Client: The target is a bacterial ArsR family transcriptional regulator: MRFDELIHQPTRLRIMAYLRGLGTEAQVEFGTLQKALELTEGNLSRHLSKLEEAGYVAIEKGYSGKRPRTWIRLTGTGADAFDRHLAALEALAQQARSQRAPTENRSREETHEDR

The starting binder is this nanobody: EVQLLESGGGLVQAGDSLRLSCAASGRTFRNYFMGWFRQAPGKEREFVAAINWSGSRTYYADSVKGRFTISRDNAKNTVYLQMNSLKPEDTAIYYCAAIRDVAIRRYREAEQYNYWGQGTQVTVSS

Computed backbone of the complex, before any changes:
């Protein structure tokens, strides 16, 4: 199992999870992302720069009227990296559950469980 | 707050090209994320193409990718849709639309667009 060290940092994990939930065809304005994650401007900007350097996010600067605005989206590369990281976490969780109850449930029996 | 007016529709034969224009009125056209949608009779309105405010990024539905090109001229407050290699399946009313002042943009979703033109008919005969 291999985790992505860039994504596994708590703040970047939260950023990537939020953006993954929006999908790669959605863009979020910087201030909206900042408020949703309860981050300072400097903290968010620093982590976004690291994610952009890795190619995981794309940052687009523009305007609303004369006001500068910044927009963030998840790239396809970032989505794939996050999905692999999440799969690694899920595999670890599944392994822990299997060690406690080492057999899958059946039945049909099952169940009568199947009740 | 912005008004959109499409033009350039018409009747053409399969394989022909056609260019649609969308003239925008308003003070801050360059601030709008713009899109084209189309609606055939009895069908839901579907996404065709979108372009960001500067024109540096464009997006296309799979069904038109490689055949249609969206562009914009901010000096003329106009968005264009160049449609090449037209097919009968492209027959629809084509709508120009704009997004402004949303925190999250989902450019394929018609519900995200605040402003719409009246539409222009494109008919492609075999």
């Amino acid at each position: 199992m291999r985790f992505d060290e860039l994504i596994h940092q708590p703040t970047r994990l939260r950023i990537m999870a939020y953006l993954r939930g929006l999908g790669t065809e959605a863009q979020v304005e910087f201030g909206t992302l900042q408020k949703a994650l309860e981050l300072t401007e400097g903290n968010l900007s620093r982590h976004l720069s690291k994610l952009e350097e890795a190619g995981y996010v794309a940052i687009e600067k523009g305007y609303s009227g004369k006001r500068p605005r910044t927009w963030i989206r998840l790239t396809g590369t970032g989505a794939d990296a996050f999905d692999r990281h999440l799969a690694a976490l899920e595999a670890l969780a599944q392994q822990a559950r299997s060690q406690r109850a080492p057999t899958e449930n059946r039945s049909r029996e099952e169940t009568h469980e199947d009740r | 707050e912005v008004q959109l007016l499409e033009s350039g529709g018409g009747l053409v034969q399969a394989g022909d090209s056609l260019r649609l224009s969308c003239a925008a009125s308003g003070r801050t056209f360059r601030n709008y994320f713009m899109g084209w949608f189309r609606q055939a009779p009895g069908k839901e309105r579907e996404f065709v193409a979108a372009i960001n405010w500067s024109g540096s990024r464009t997006y296309y539905a799979d069904s038109v990718k490689g055949r249609f090109t969206i562009s914009r001229d901010n000096a003329k407050n106009t968005v264009y849709l160049q449609m090449n290699s037209l097919k009968p399946e492209d027959t629809a009313i084509y709508y120009c639309a704009a997004i402004r002042d949303v925190a999250i943009r989902r450019y394929r979703e018609a519900e995200q667009y605040n402003y719409w033109g009246q539409g222009t008919q494109v008919t492609v005969s075999s």

Where is the site?

Consultant: It spans two stretches of the target. One includes helix residues Y18, L22 and T32 and the loop from T24 to E29. The other includes strand residues E60, K61, W71 and R73 and the loop from G62 to K66. All structures and binding effects here are computed with a model, not measured.

Client: Take R105M in the binder's CDR3. The arginine lies against target Q27 and W71 and hydrogen-bonds to Q27, including backbone to backbone. What happens?

Consultant: The modelled interaction gets much stronger, and this mutant becomes the reference. Methionine keeps the backbone bond and the W71 contact. Binder Y59 loses its bond to target Q27, but binder R30 and W53 reach target Y63, and binder R100 bonds to target G65. An uncharged, greasy side chain may settle better beside W71.

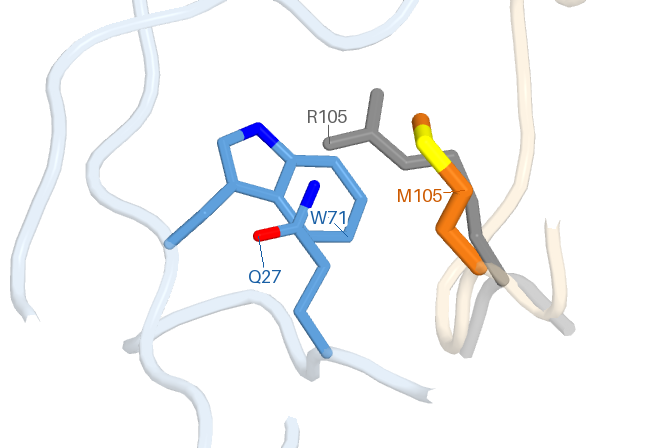
R105M beside target Q27 and W71, with the old side chain gray, the new one orange and target residues blue. The close-ups each come from a single predicted structure, whose polar contacts are dashed; the discussion ignores those that don't recur across predictions.

Client: What about R106A with E109P? Binder R106 hydrogen-bonds to the backbone of target L22 and touches A26, while binder E109 has no lasting contact.

Consultant: That pair is far inferior by the score, so the reference stays. The mutant cannot be placed reliably on the target, and the pair alone cannot show which change is responsible.

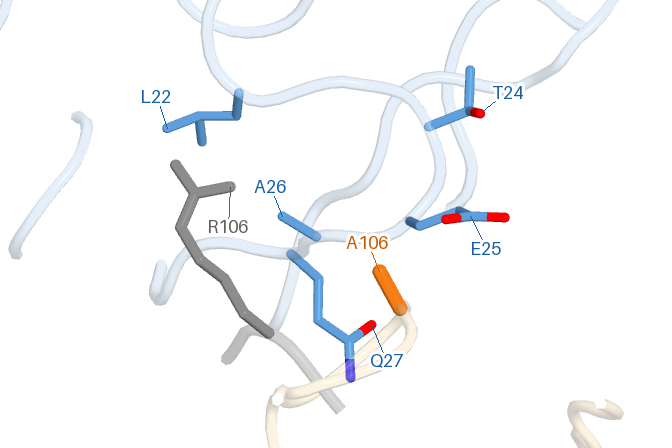
R106A, laid onto the earlier design's pose, near target L22, A26 and Q27.

Client: And E109P alone, replacing just that non-contacting glutamate?

Consultant: The modelled interaction gets much weaker, again with no trustworthy placement. Proline restricts the backbone and may distort CDR3. It is enough to cause a large loss, which leaves the effect of R106A unknown.

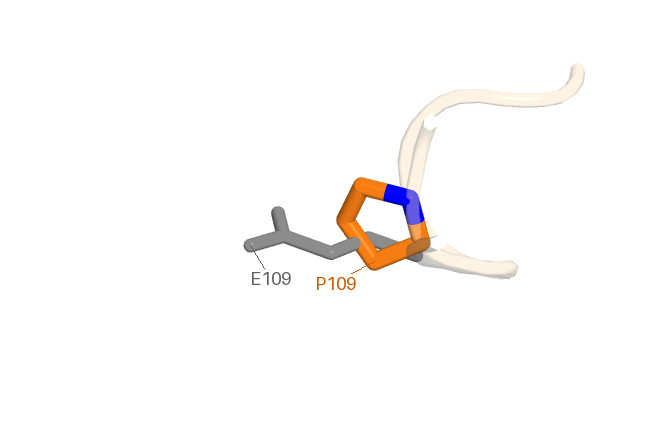
E109P, laid onto the earlier design's pose, with no target residue close enough to draw.

Client: Binder R100 rests on target G65, shares a backbone bond with it, and sits near the positive K66. How does R100A fare?

Consultant: It is superior by the score and joins R105M in the reference. Alanine gives up the packing but keeps the backbone bond. Removing a positive charge beside target K66 probably relieves repulsion.

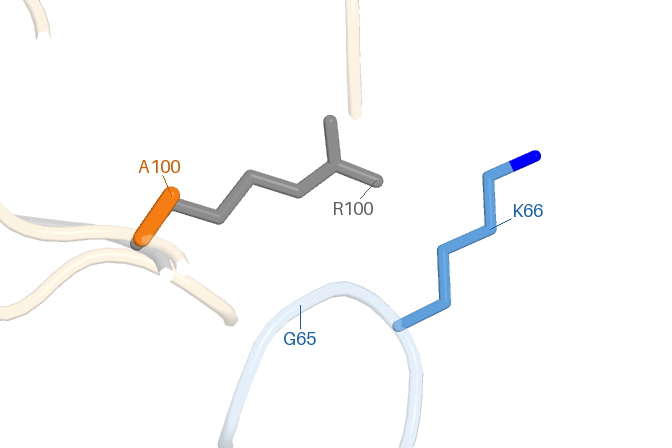
R100A beside target G65 and K66.

Client: Binder I104, in CDR3, nestles against target L22 and V28. What does I104G do?

Consultant: It makes the modelled interaction much weaker and is dropped. No dependable complex emerges. Glycine presumably leaves that hydrophobic patch uncovered, and it may also loosen the loop.

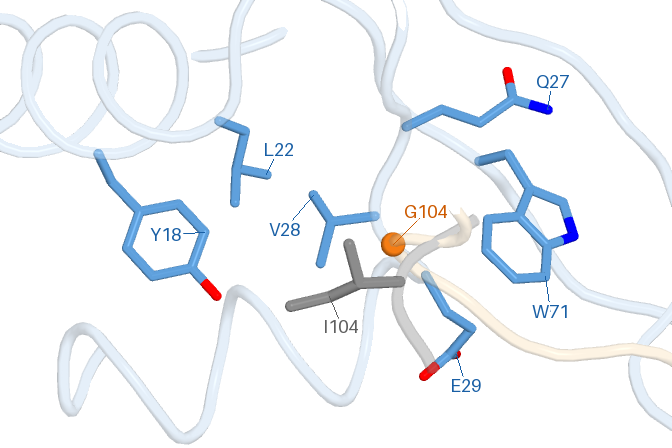
I104G, laid onto the earlier design's pose, near target Y18, L22, V28 and W71.

Client: Suppose R27D comes with R106L. Binder R27, in CDR1, is near the like-charged target K66, and binder R106 contacts target A26 and the L22 backbone.

Consultant: The mutant is inferior by the score, and neither change is kept. D27 finds no stable partner, while L106 still touches target A26 but loses the bond to L22. That loss could explain the result, although the two changes are not separated.

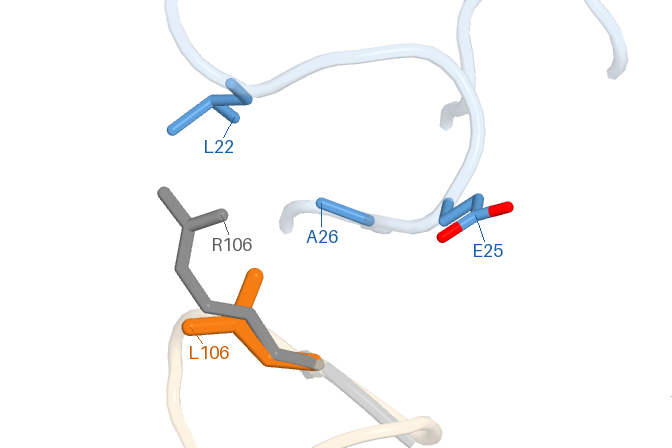
R106L beside target L22, E25 and A26.

Client: How about D101L with Y107R, both in CDR3? Binder D101 hydrogen-bonds to target S64 and touches G65, and binder Y107 leans on target E25.

Consultant: The modelled interaction is essentially unchanged, so the reference stands. R107 forms a salt bridge with target E25 and hydrogen bonds to Q27 and the T24 and E25 backbones. L101 merely touches target S64, and binder R106 leaves target A26. Gains and losses may cancel, or the new polar contacts may be worth little against competing water.

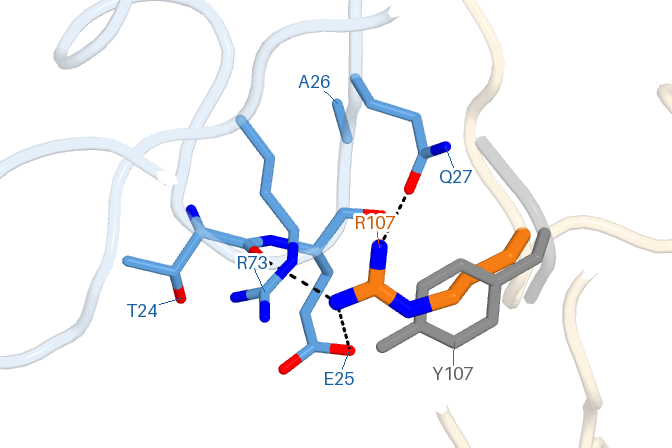
Y107R among target T24, E25, A26, Q27 and R73.

Client: Binder W53, in CDR2, spreads across target E60, G62, Y63 and W71. What comes of W53S?

Consultant: A much weaker modelled interaction, so tryptophan stays. Serine only grazes target K61 and G62, and seems far too small to cover this surface.

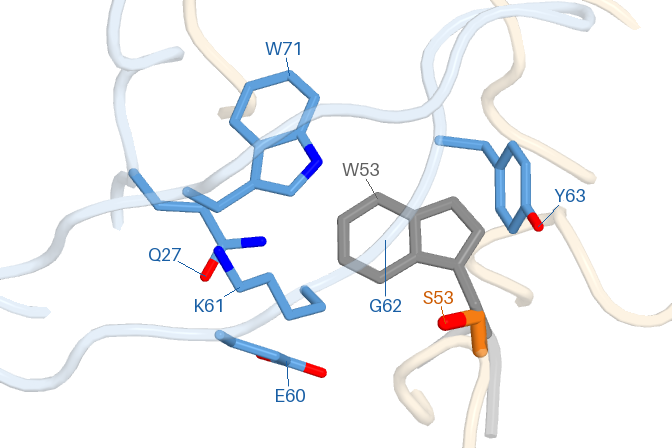
W53S facing target E60, K61, G62, Y63 and W71.

Client: What if that tryptophan takes the change W53F, together with N31Q in CDR1, where the asparagine touches target Y63?

Consultant: By the score, this is inferior to the reference. Q31 still meets target Y63, and F53 holds target G62, Y63 and W71 but loses E60. The smaller ring is a plausible cause, though N31Q may contribute.

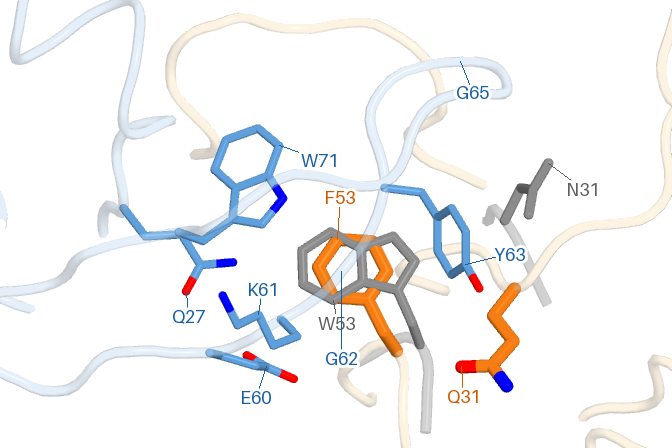
W53F and N31Q near target E60, G62, Y63 and W71.

Client: Consider A103S with I104V. Binder A103 shares a backbone bond with target E29 and touches T32, and binder I104 covers target L22 and V28.

Consultant: The mutant is about level by the score and is not adopted. Both new residues preserve those contacts. Valine, branched and hydrophobic like isoleucine, appears to be an adequate substitute in this pairing.

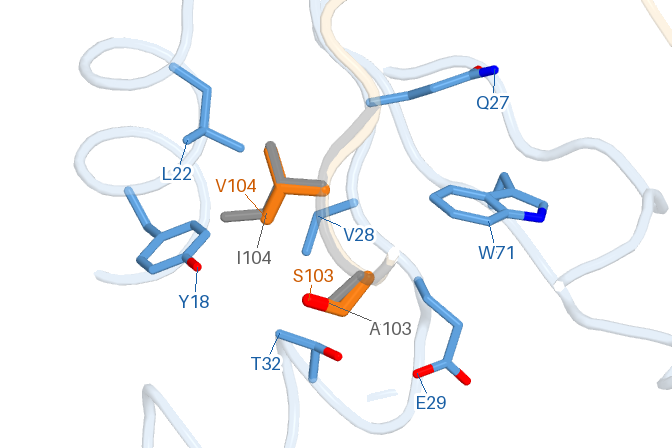
I104V and A103S near target L22, V28, E29 and T32.

Client: And Y59I with A103Q? Binder Y59, in CDR2, now only brushes target E60, while binder A103 has those contacts with target E29 and T32.

Consultant: The modelled interaction gets stronger, and both changes enter the reference. I59 has no persistent contact, Q103 keeps alanine's partners, and binder R57 now lies against target R73. These contacts do not clearly explain the gain, and neither change can be credited alone.

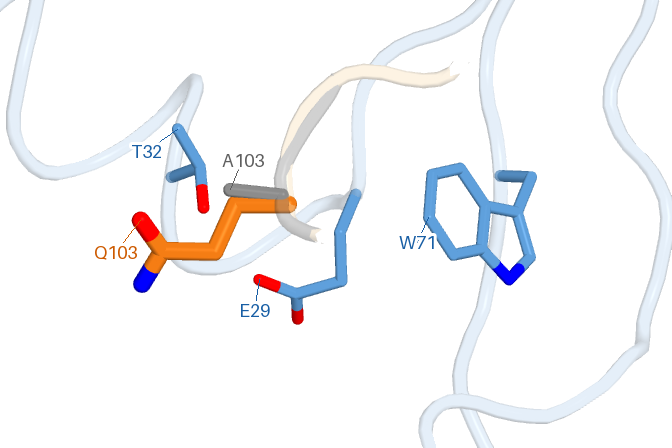
A103Q beside target E29, T32 and W71.

Client: What does I104Y do at the binder position covering target L22 and V28?

Consultant: It is far inferior by the score, so isoleucine remains. Tyrosine touches target V28 but loses L22. Taken with glycine and valine, this suggests that the patch needs a compact hydrophobic side chain and accommodates a large ring poorly.

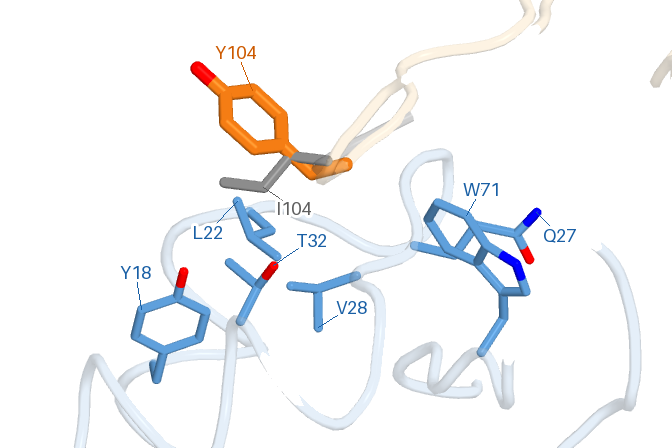
I104Y near target Y18, L22, V28 and W71.

Client: Binder Y107 rests against target E25. What about Y107E?

Consultant: The modelled interaction hardly shifts, and tyrosine is retained. Glutamate trades the E25 contact for a hydrogen bond to target Q27, which binder M105 stops packing against. Given the earlier mutant containing arginine, this position seems to tolerate either charge.

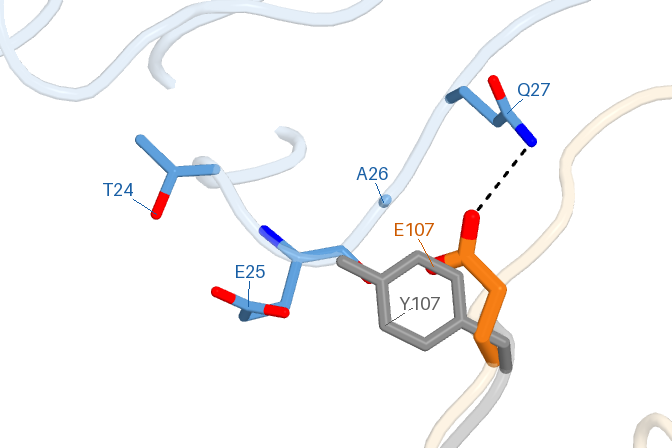
Y107E beside target T24, E25, A26 and Q27.

Client: Binder R57, in CDR2, touches target R73 although both are positive. How does R57D turn out?

Consultant: The modelled interaction gets weaker, so arginine stays. Aspartate does form a salt bridge with target R73, and binder Y107 bonds to the target T24 backbone, while binder M105 loses its packing against target Q27. The contacts leave the decline largely unexplained, and show that pairing opposite charges is no guarantee of a predicted gain.

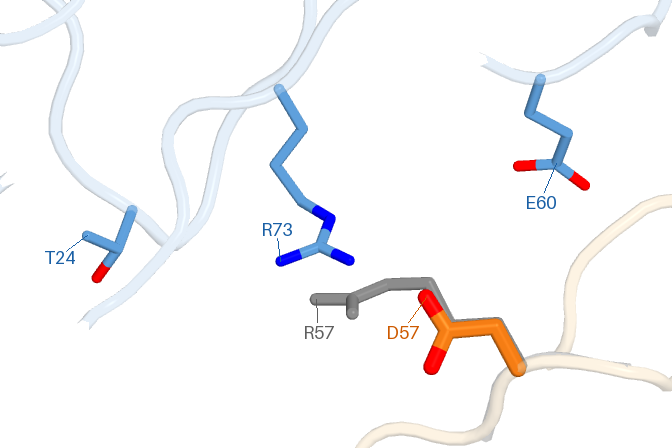
R57D near target T24, E60 and R73.

Client: What about W53L, replacing the binder's ring over target E60, G62, Y63 and W71?

Consultant: It comes out inferior by the score and is set aside. Leucine touches target E60 and W71 and adds a backbone bond to E60, but loses G62 and Y63. Binder F33, R57 and I59 gain contacts with target W71, T24 and E25 respectively, while binder A100, V102 and Y107 lose theirs with target G65, S64 and E25. Every replacement tried covers less of tryptophan's surface, which suggests its breadth matters.

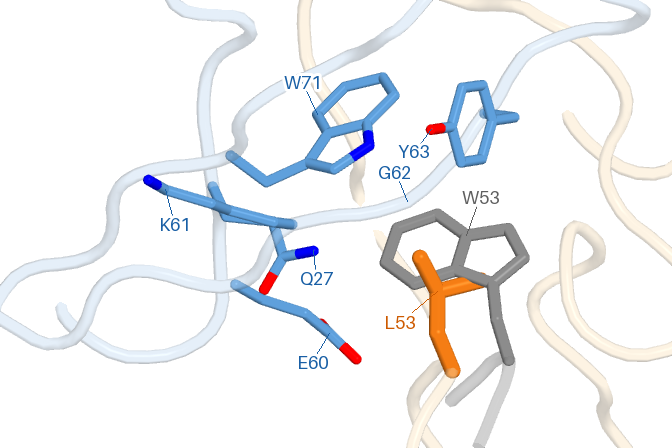
W53L facing target E60, G62, Y63 and W71.

Client: Which design is best overall?

Consultant: The one carrying Y59I, R100A, A103Q and R105M. Its modelled interaction is much stronger than the starting design's, and its interface is predicted with confidence. Its sequence is: EVQLLESGGGLVQAGDSLRLSCAASGRTFRNYFMGWFRQAPGKEREFVAAINWSGSRTIYADSVKGRFTISRDNAKNTVYLQMNSLKPEDTAIYYCAAIADVQIMRYREAEQYNYWGQGTQVTVSS

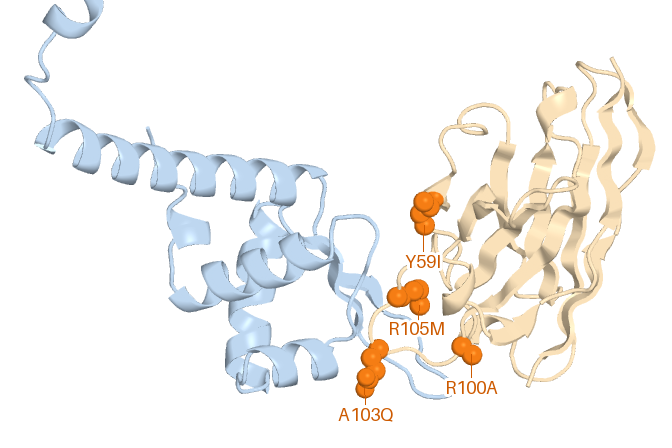
The whole final complex, with the target pale blue, the binder pale orange and side chains that differ from the start as orange spheres.

Client: So what does this target want from a binder?

Consultant: The predictions favor a broad tryptophan at binder position 53 over target E60, G62, Y63 and W71, a branched aliphatic residue at 104 against target L22 and V28, and methionine over arginine at 105 beside target W71. Backbone bonds from binder positions 100, 103 and 105 to target G65, E29 and Q27 appear to anchor CDR3, with small, neutral alanine preferred to arginine at 100, near target K66.

They also favor keeping binder R57 and, less certainly, R106, while I59 and Q103 are supported only as a pair. Binder position 107 looks permissive. They argue against shrinking 53, placing glycine or a bulky ring at 104, and introducing proline at 109, even though that position makes no lasting contact with the target.